# Edits to an antibody Fv directed at 4a-hydroxytetrahydrobiopterin dehydratase

The surface covered by the binder comprised a helix near the target's N-terminus, the short loop following it, and one face of the C-terminal helix. The target was 4a-hydroxytetrahydrobiopterin dehydratase from Celerinatantimonas, possibly a single domain of it, and the binder was an antibody Fv. Every structure and binding outcome described here came from prediction, and none from measurement.

Target sequence: MAKNEQIKANALDQSQISQLLSHLDHWQLQQVDNASRLVKKYRCTQFADAMLLANQIANMAQLENHHPRLTIQSQWVQVVWWSESCQGLTEMDFIMAARCDELAERNVG

Starting design: VH: EVQLVESGGGLVQPGGSLRLSCAASGFTFSGNYMHWVRQAPGKGLEWVASINTLSGSTSYADSVKGRFTISADTSKNTAYLQMNSLRAEDTAVYYCARRRIKIVDGGIYAVMAYWGQGTLVTVSS VL: DIQMTQSPSSLSASVGDRVTITCRASQSIDRYLAWYQQKPGSAPSLLIYSASTLQSGVPSRFSGSRSGTDFTLTISSLQPEDFATYYCQQSYHGSLWTFGQGTKVEIK

Modelled complex:
């Protein structure tokens, strides 16, 4: 039952997570499968707007080679970030969260 | 355009109370942090309080804890600062400010990107 | 609590001079340092963030740098419109902020 000790680099501790989270607007920490994840739900006017935002996030994720879970509903999209390689959060998860906010703000209106 | 307009300042006696307002326009008020920063005459800037307009979470400078309360009404796009037990050293111009998140060099940085023009509070006998 | 010590408190300089203002943090704040300019009668305005990144519209004569917990604002060639008070501000935690005491720049 020995764990593989290859999971370590770039994983943030609780103090680092708290510090970075303080720089985000309305992202929440959630425990899923014994790992911390960043979660935010964006409200949208209609399903087409939700799909547009989701596609923009997907395109950005592909360029950065770092991918979220996306859940699309009629009037919102939920975005979840985590780093599978370390079973937790890295600085990249927070950067991607901030980029999602930039995309969502651009679509307001 | 983003606009922040403070109001509610005035002359008040020590021990008195005053409520400041910060009316916001040009952005979605819900989902933003709002801040109060004050400046005593001839002195520097002092951060006073912050509020997360979605969760209602607040933070205060030690100099005002227990006396000042920051709040927000998202239906009115307005943040408030309730100031109780006022002291002469609370005399200042009070600014409200909106933070923005900047992404640069692989990091994220909150900054006070937008400021109101301020409202004067004078605490004097 | 993170304290910011700014110096000098004031200075006088001529148009064209190189001006340097320093700010020291009481503990590591990484690059979570911004500079603000405040002209008389006006609210502060953002000048530099992330220690060295110029805000949009800020002239290139302004620059910022970091060495450990020491931060420097430089105006390479002072102009008449640069008469103002300058503040550093730490934002290590995005909702708990501290300003330096300010540096008043007066033009001879």
């Amino acid at each position: 039952m020995a764990k593989n000790e290859q999971i370590k680099a770039n994983a943030l501790d609780q103090s680092q997570i708290s510090q970075l989270l303080s720089h985000l607007d309305h992202w929440q920490l959630q425990q899923v499968d014994n790992a911390s994840r960043l979660v935010k739900k964006y409200r949208c006017t209609q399903f087409a707007d939700a799909m547009l935002l989701a596609n923009q996030i997907a395109n950005m994720a592909q360029l950065e080679n770092h991918h979220p879970r996306l859940t699309i509903q009629s009037q919102w999209v939920q975005v979840v970030w985590w780093s599978e390689s370390c079973q937790g959060l890295t600085e990249m998860d927070f950067i991607m969260a901030a980029r999602c906010d930039e995309l969502a703000e651009r679509n307001v209106g | 355009e983003v606009q922040l307009v403070e109001s509610g300042g005035g002359l008040v006696q020590p021990g008195g109370s005053l409520r400041l307002s910060c009316a916001a326009s040009g952005f979605t008020f819900s989902g933003n942090y709002m801040h109060w920063v004050r400046q005593a005459p001839g002195k520097g800037l002092e951060w006073v309080a912050s509020i997360n307009t979605l969760s209602g979470s607040t933070s205060y400078a030690d100099s005002v804890k227990g006396r000042f309360t920051i709040s927000a009404d998202t239906s009115k796009n307005t943040a408030y600062l309730q100031m109780n037990s006022l002291r002469a050293e609370d005399t200042a111009v009070y600014y409200c400010a909106r933070r923005r998140i900047k992404i640069v060099d692989g990091g994220i940085y909150a900054v006070m990107a937008y400021w109101g023009q301020g409202t004067l509070v004078t605490v004097s006998s | 609590d993170i304290q910011m010590t700014q110096s000098p408190s004031s200075l006088s300089a001529s148009v064209g001079d190189r001006v340097t203002i320093t700010c020291r943090a009481s503990q590591s704040i990484d690059r979570y340092l911004a500079w603000y300019q405040q002209k008389p009668g006006s609210a502060p305005s953002l000048l530099i963030y992330s220690a060295s990144t110029l805000q949009s519209g800020v002239p290139s004569r302004f620059s910022g740098s970091r060495s450990g917990t020491d931060f420097t604002l430089t105006i390479s060639s002072l102009q008449p419109e640069d008469f103002a008070t300058y503040y550093c501000q730490q934002s290590y935690h995005g909702s708990l902020w501290t300003f330096g005491q300010g540096t008043k720049v007066e033009i001879k």

Numbering ran sequentially along each chain. Binder residues carry HC (heavy chain) or LC (light chain), and unprefixed residues belong to the target.

In the starting model, CDR-H1 and CDR-H2 met His26, CDR-H3 spanned both helices, and the light chain contacted Gln19, Ser22 and His23. Each candidate was built on, and compared with, the best design so far, termed the incumbent.

## HC p.Ala110Leu

The edit HC p.Ala110Leu greatly loosened the binder's predicted hold on the target. HC Ala110, in CDR-H3, had rested against His23 and hydrogen-bonded to it through the backbone. With leucine, no reliable pose emerged, suggesting that the site lacked room for a larger side chain.

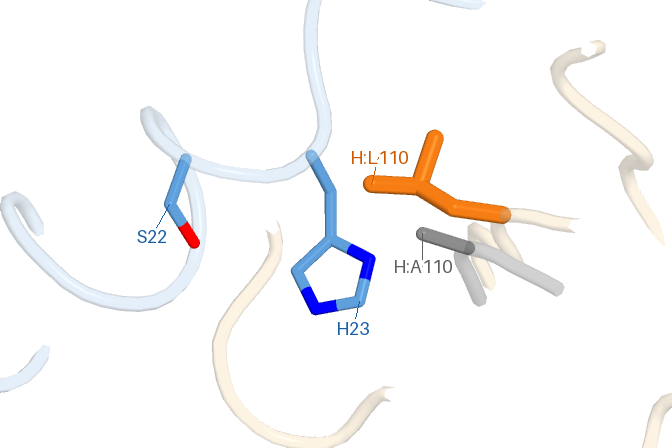
HC p.Ala110Leu near Ser22 and His23, with the old side chain in gray, the new in orange and target residues in blue. Here and below, any dashes link polar atoms that lie close in one sampled model; the discussion ignores those that don't recur across predictions.

## HC p.Arg98Glu and LC p.Ser95Arg

Benchmarked against the incumbent, the candidate with HC p.Arg98Glu and LC p.Ser95Arg ranked lower for predicted binding. The salt bridge from HC Arg98 to Glu105 disappeared, as did the backbone hydrogen bond from HC Gly31 to His26. LC position 95 only grazed Ser22 with either residue. Placing an acid near Glu105 was the likelier cause, although the edits were not separated.

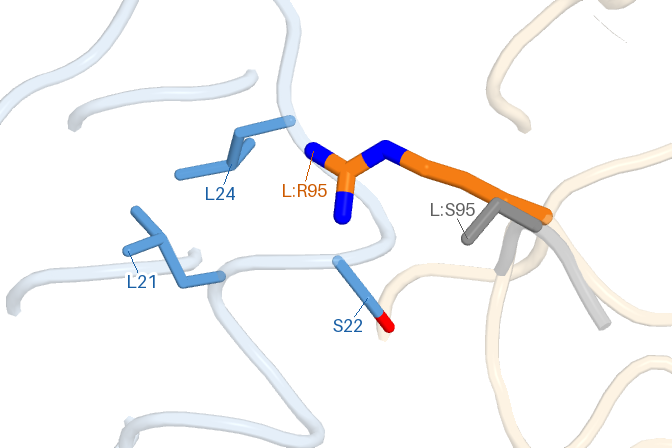
LC p.Ser95Arg beside Leu21, Ser22 and Leu24.

## HC p.Val104Thr

With HC p.Val104Thr, predicted binding improved, and this candidate became the incumbent. The CDR-H3 valine had made no consistent contact, while threonine merely brushed Ile95 and the target's Arg99; HC Asn52 also lost its hydrogen bond to His26. These contacts did not explain the gain, though a hydroxyl may have suited an exposed position.

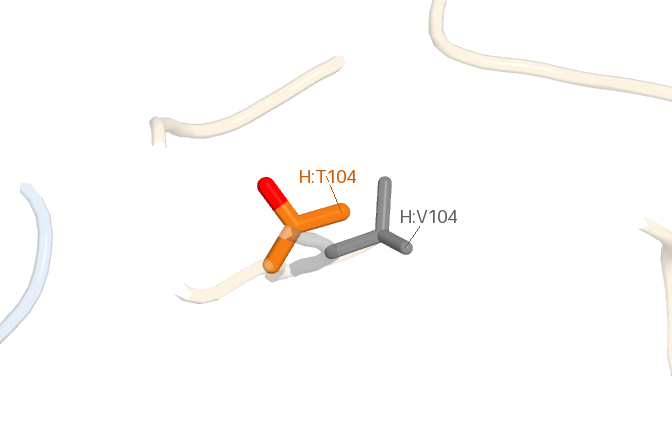
HC p.Val104Thr, with no target residue near enough to be drawn.

## HC p.Gly107Asp and LC p.Tyr92Lys

After HC p.Gly107Asp and LC p.Tyr92Lys, modelled binding deteriorated sharply, and the complex could not be placed with confidence. LC Tyr92, in CDR-L3, had lain against Gln19 and made backbone hydrogen bonds to Gln19 and His23, whereas HC Gly107 had only skimmed Ile95. Either losing the ring or bringing a charge beside that hydrophobic residue could have been responsible.

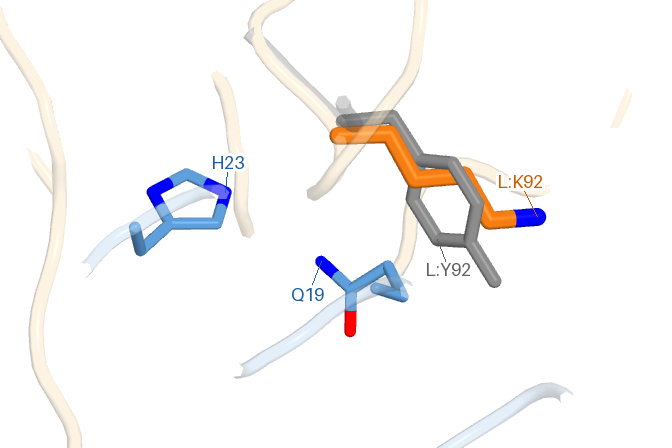
LC p.Tyr92Lys with Gln19 and His23, the variant superimposed on the earlier design's pose.

## LC p.Tyr92Asn

For the LC p.Tyr92Asn candidate, the expected strength of binding shrank drastically. This edit alone left no dependable pose. Asparagine could in principle make the same backbone bonds, so the tyrosine ring probably mattered, by covering Gln19 or holding the loop in shape.

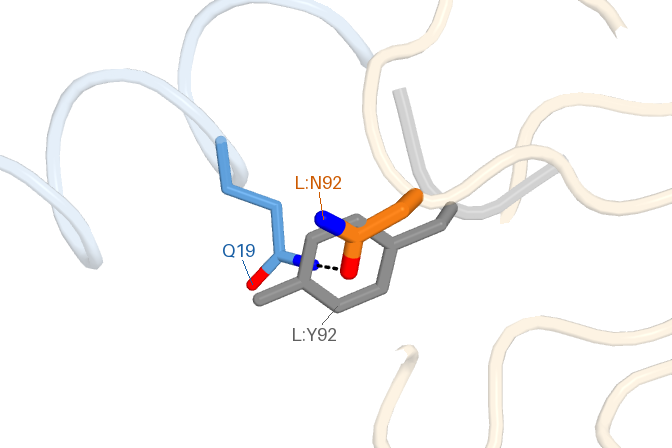
LC p.Tyr92Asn next to Gln19.

## HC p.Tyr109Arg

HC p.Tyr109Arg was predicted to be unfavorable for binding. Both residues made only marginal contact with His23, so the contacts offered no explanation. The tyrosine may have supported the conformation of CDR-H3.

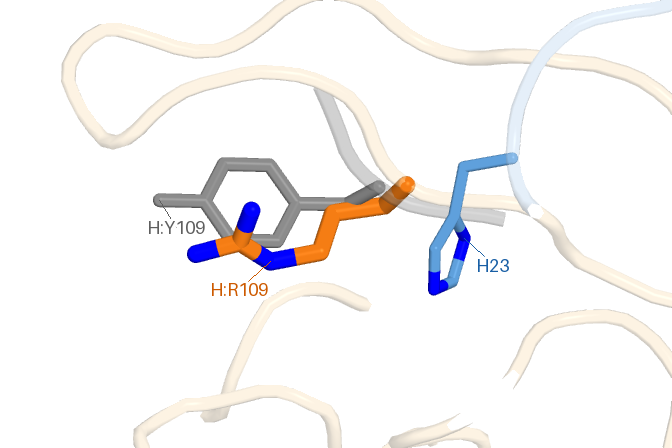
HC p.Tyr109Arg next to His23.

## HC p.Leu54Asn and HC p.Ala110Leu

Combining HC p.Leu54Asn with HC p.Ala110Leu made the predicted hold much looser. HC Leu54, in CDR-H2, had leaned on His26, and HC Ala110 had bonded to His23, but the candidate yielded no trustworthy pose. HC p.Ala110Leu had already done this alone, so the asparagine's effect remained unknown.

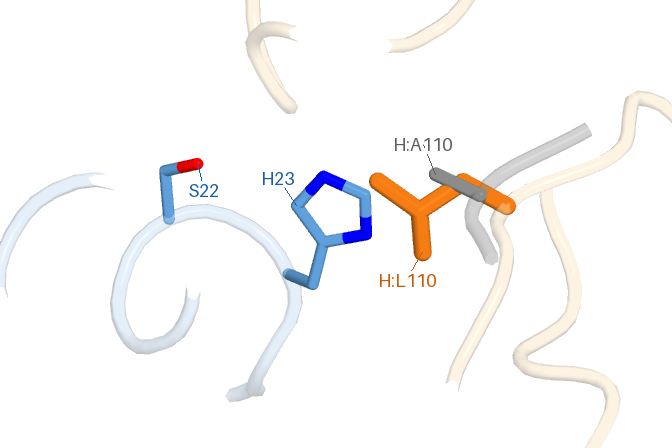
HC p.Ala110Leu beside Ser22 and His23.

## HC p.Arg100Lys and LC p.Tyr32Thr

Against the incumbent, the candidate with HC p.Arg100Lys and LC p.Tyr32Thr ranked far lower for computed binding. Its pose was unresolved. HC Arg100 had formed a salt bridge with Glu105, while LC Tyr32, in CDR-L1, had hydrogen-bonded to Gln19 and covered both it and His23. Lysine retained the charge, but threonine lacked the ring's reach, making the LC edit the stronger suspect.

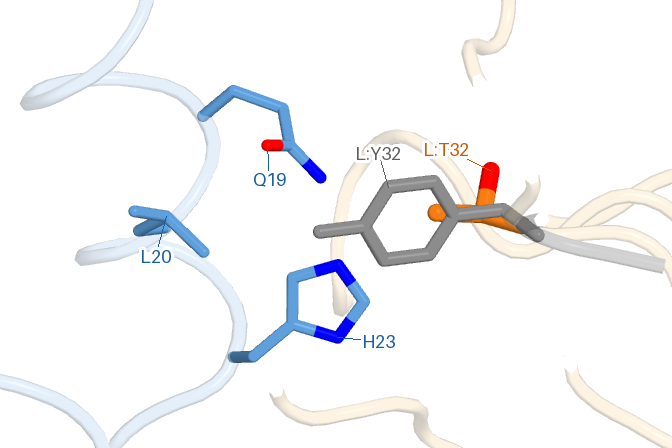
LC p.Tyr32Thr with Gln19, Leu20 and His23.

## LC p.Tyr32Ala and LC p.Ser91Ala

With LC p.Tyr32Ala and LC p.Ser91Ala, predicted binding weakened severely. No credible binding mode remained. LC Ser91 had bonded to His23 through its backbone, which alanine could still offer, so suspicion again fell on the missing tyrosine, although neither edit was isolated.

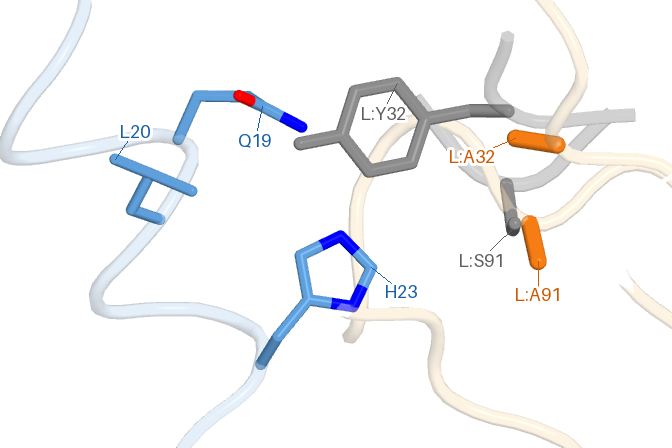
LC p.Tyr32Ala and LC p.Ser91Ala with Gln19, Leu20 and His23.

## HC p.Ile101Thr and HC p.Gly106Ser

After HC p.Ile101Thr and HC p.Gly106Ser, modelled binding improved, and both edits entered the incumbent. HC Ile101 had simply packed against His23, whereas threonine, also branched but polar, hydrogen-bonded to that residue's backbone. HC Ser106 grazed Glu91 but no longer Ile95. Elsewhere, His26 gained hydrogen bonds from HC Asn52 and the HC Asn32 backbone, along with packing from HC Asn52. The new polar contacts plausibly helped, but credit belonged to the pair.

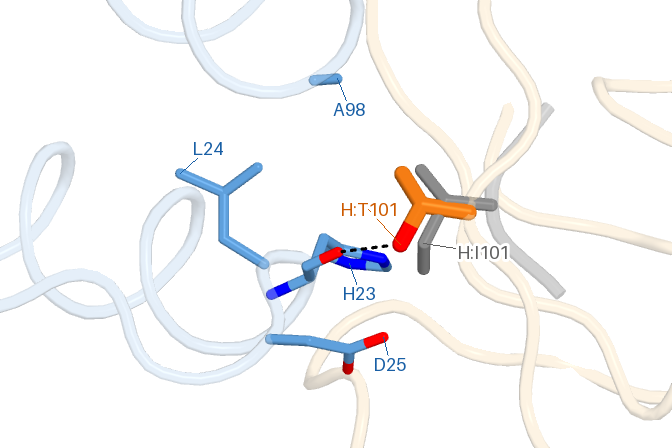
HC p.Ile101Thr among His23, Leu24, Asp25 and Ala98.

## HC p.Leu54Lys and HC p.Arg100Lys

For the candidate with HC p.Leu54Lys and HC p.Arg100Lys, the predicted strength of binding persisted at about the same level, and the incumbent was kept. HC Lys54 lay against His26 as leucine had, presumably through its aliphatic stem, and HC Lys100 preserved the salt bridge to Glu105. HC Asn52 ceased packing against His26 without evident cost.

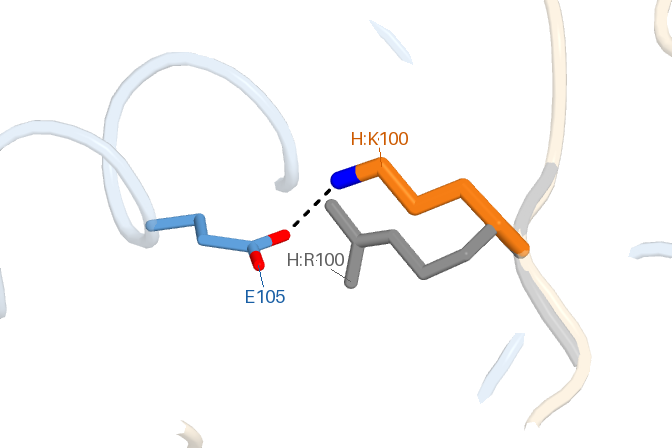
HC p.Arg100Lys opposite Glu105.

## HC p.Arg100Lys

Alone, HC p.Arg100Lys had no appreciable effect on predicted binding and was not adopted. The salt bridge to Glu105 survived, suggesting that either basic residue sufficed. This further implicated LC p.Tyr32Thr in the earlier loss, albeit on a different incumbent.

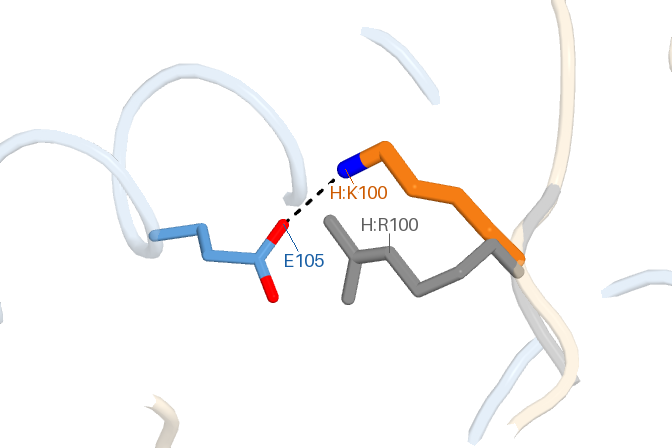
HC p.Arg100Lys with Glu105.

## HC p.Thr28Tyr and LC p.Tyr32Asn

Together, HC p.Thr28Tyr and LC p.Tyr32Asn loosened the computed hold. In CDR-H1, threonine had scarcely reached Val108, whereas tyrosine packed against Val108 and Gly109 and hydrogen-bonded to the Gly109 backbone. HC Ile108 also gained packing against Leu20. However, LC Asn32 made only glancing contact with Gln19 and His23, a loss that apparently outweighed those additions.

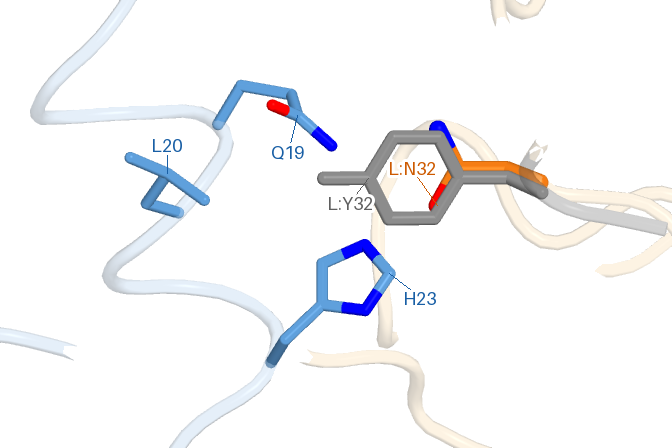
LC p.Tyr32Asn facing Gln19, Leu20 and His23.

## LC p.Tyr32Asn and LC p.Ser91Tyr

Benchmarked against the incumbent, the candidate with LC p.Tyr32Asn and LC p.Ser91Tyr ranked far lower for predicted binding. LC Asn32 again gave up the tyrosine's hydrogen bond and packing. LC Tyr91 kept the backbone bond to His23 and added packing there, yet a ring at this position did not make up for the one removed. The steeper decline could have reflected crowding by LC Tyr91 or the absence of HC Tyr28.

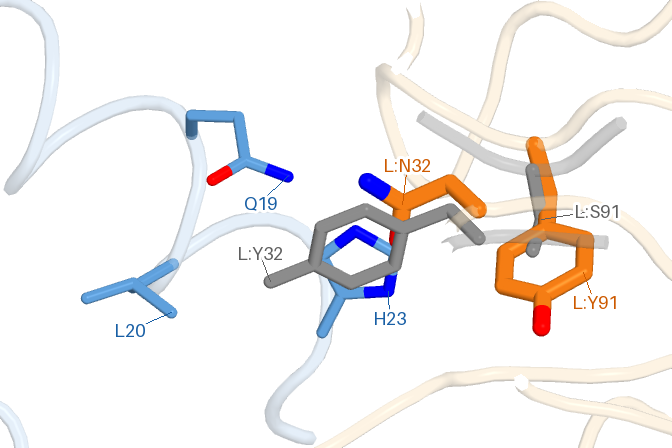
LC p.Tyr32Asn and LC p.Ser91Tyr facing Gln19, Leu20 and His23.

## HC p.Gly31Ile and HC p.Asn52Asp

With HC p.Gly31Ile and HC p.Asn52Asp, predicted binding improved, and both were carried forward. HC Asp52 kept asparagine's hydrogen bond and packing with His26, and its carboxylate may have been a better partner for the imidazole. The backbone bonds to His26 from HC positions 31 and 32 were lost, but HC Tyr33 now packed against that residue and hydrogen-bonded to it. Neither edit could be credited separately for this rearrangement.

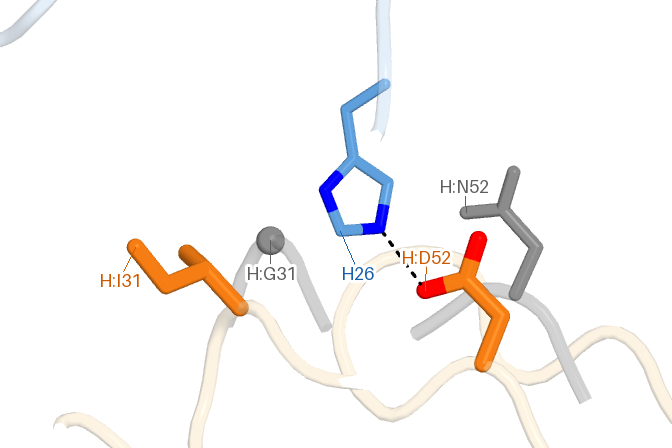
HC p.Asn52Asp and HC p.Gly31Ile around His26.

## HC p.Asp52Leu and HC p.Arg99His

After HC p.Asp52Leu and HC p.Arg99His, modelled binding deteriorated greatly. HC Leu52 lost contact with His26. HC Arg99 had formed a salt bridge with Asp25, hydrogen-bonded to the Ser22 and Leu24 backbones and packed against His23; the shorter, largely neutral histidine only brushed His23 and Leu24. HC Tyr33 also released Asp25 and His26. New contacts from HC Thr28 to Val108, HC Phe29 to Ala104 and HC Asn32 to Asp25 evidently did not compensate.

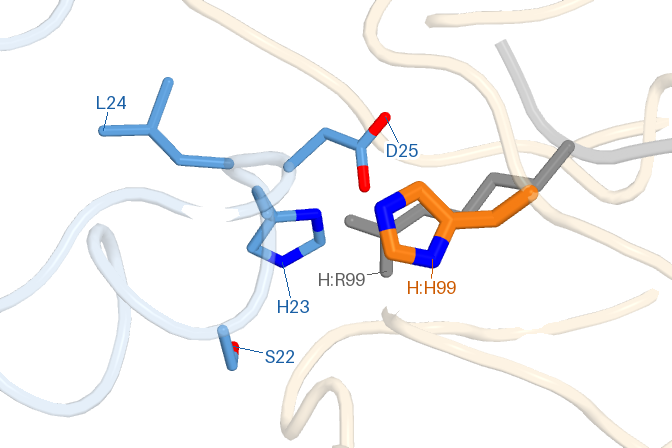
HC p.Arg99His beside Ser22, His23, Leu24 and Asp25.

## The final design and the target's preferences

The best design carried HC p.Gly31Ile, p.Asn52Asp, p.Ile101Thr, p.Val104Thr and p.Gly106Ser, with the light chain unchanged. Its predicted binding far exceeded that of the starting design, and its interface was modelled with confidence.

Final design: VH: EVQLVESGGGLVQPGGSLRLSCAASGFTFSINYMHWVRQAPGKGLEWVASIDTLSGSTSYADSVKGRFTISADTSKNTAYLQMNSLRAEDTAVYYCARRRTKITDSGIYAVMAYWGQGTLVTVSS VL: DIQMTQSPSSLSASVGDRVTITCRASQSIDRYLAWYQQKPGSAPSLLIYSASTLQSGVPSRFSGSRSGTDFTLTISSLQPEDFATYYCQQSYHGSLWTFGQGTKVEIK

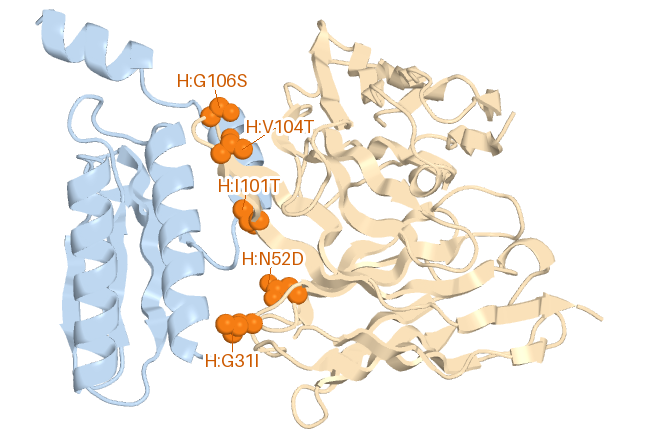
The final complex, with the target in pale blue, the binder in pale orange and side chains differing from the start as orange spheres.

Around Gln19 and His23, the predictions favored tyrosines at LC 32 and LC 92, a small residue at HC 110 and, as part of a paired edit, threonine at HC 101. Along the adjoining loop, they favored arginine at HC 99 for Asp25 and the nearby backbone, with HC Tyr33 and a hydrogen-bonding residue such as HC Asp52 at His26. Either leucine or lysine served at HC 54.

On the C-terminal helix, the predictions favored positive charge facing Glu105, from arginine at HC 98 and either arginine or lysine at HC 100, with threonine preferred to valine at HC 104. HC Ile103 and HC Ile108 supplied hydrophobic packing, and HC Asp105 paired with the target's Arg99, although these positions were never varied.

The predictions argued against leucine at HC 110, arginine at HC 109 and replacing either interface tyrosine of the light chain. On evidence from paired edits only, they also disfavored an acid at HC 98 and removing the polar anchors at HC 52 and HC 99.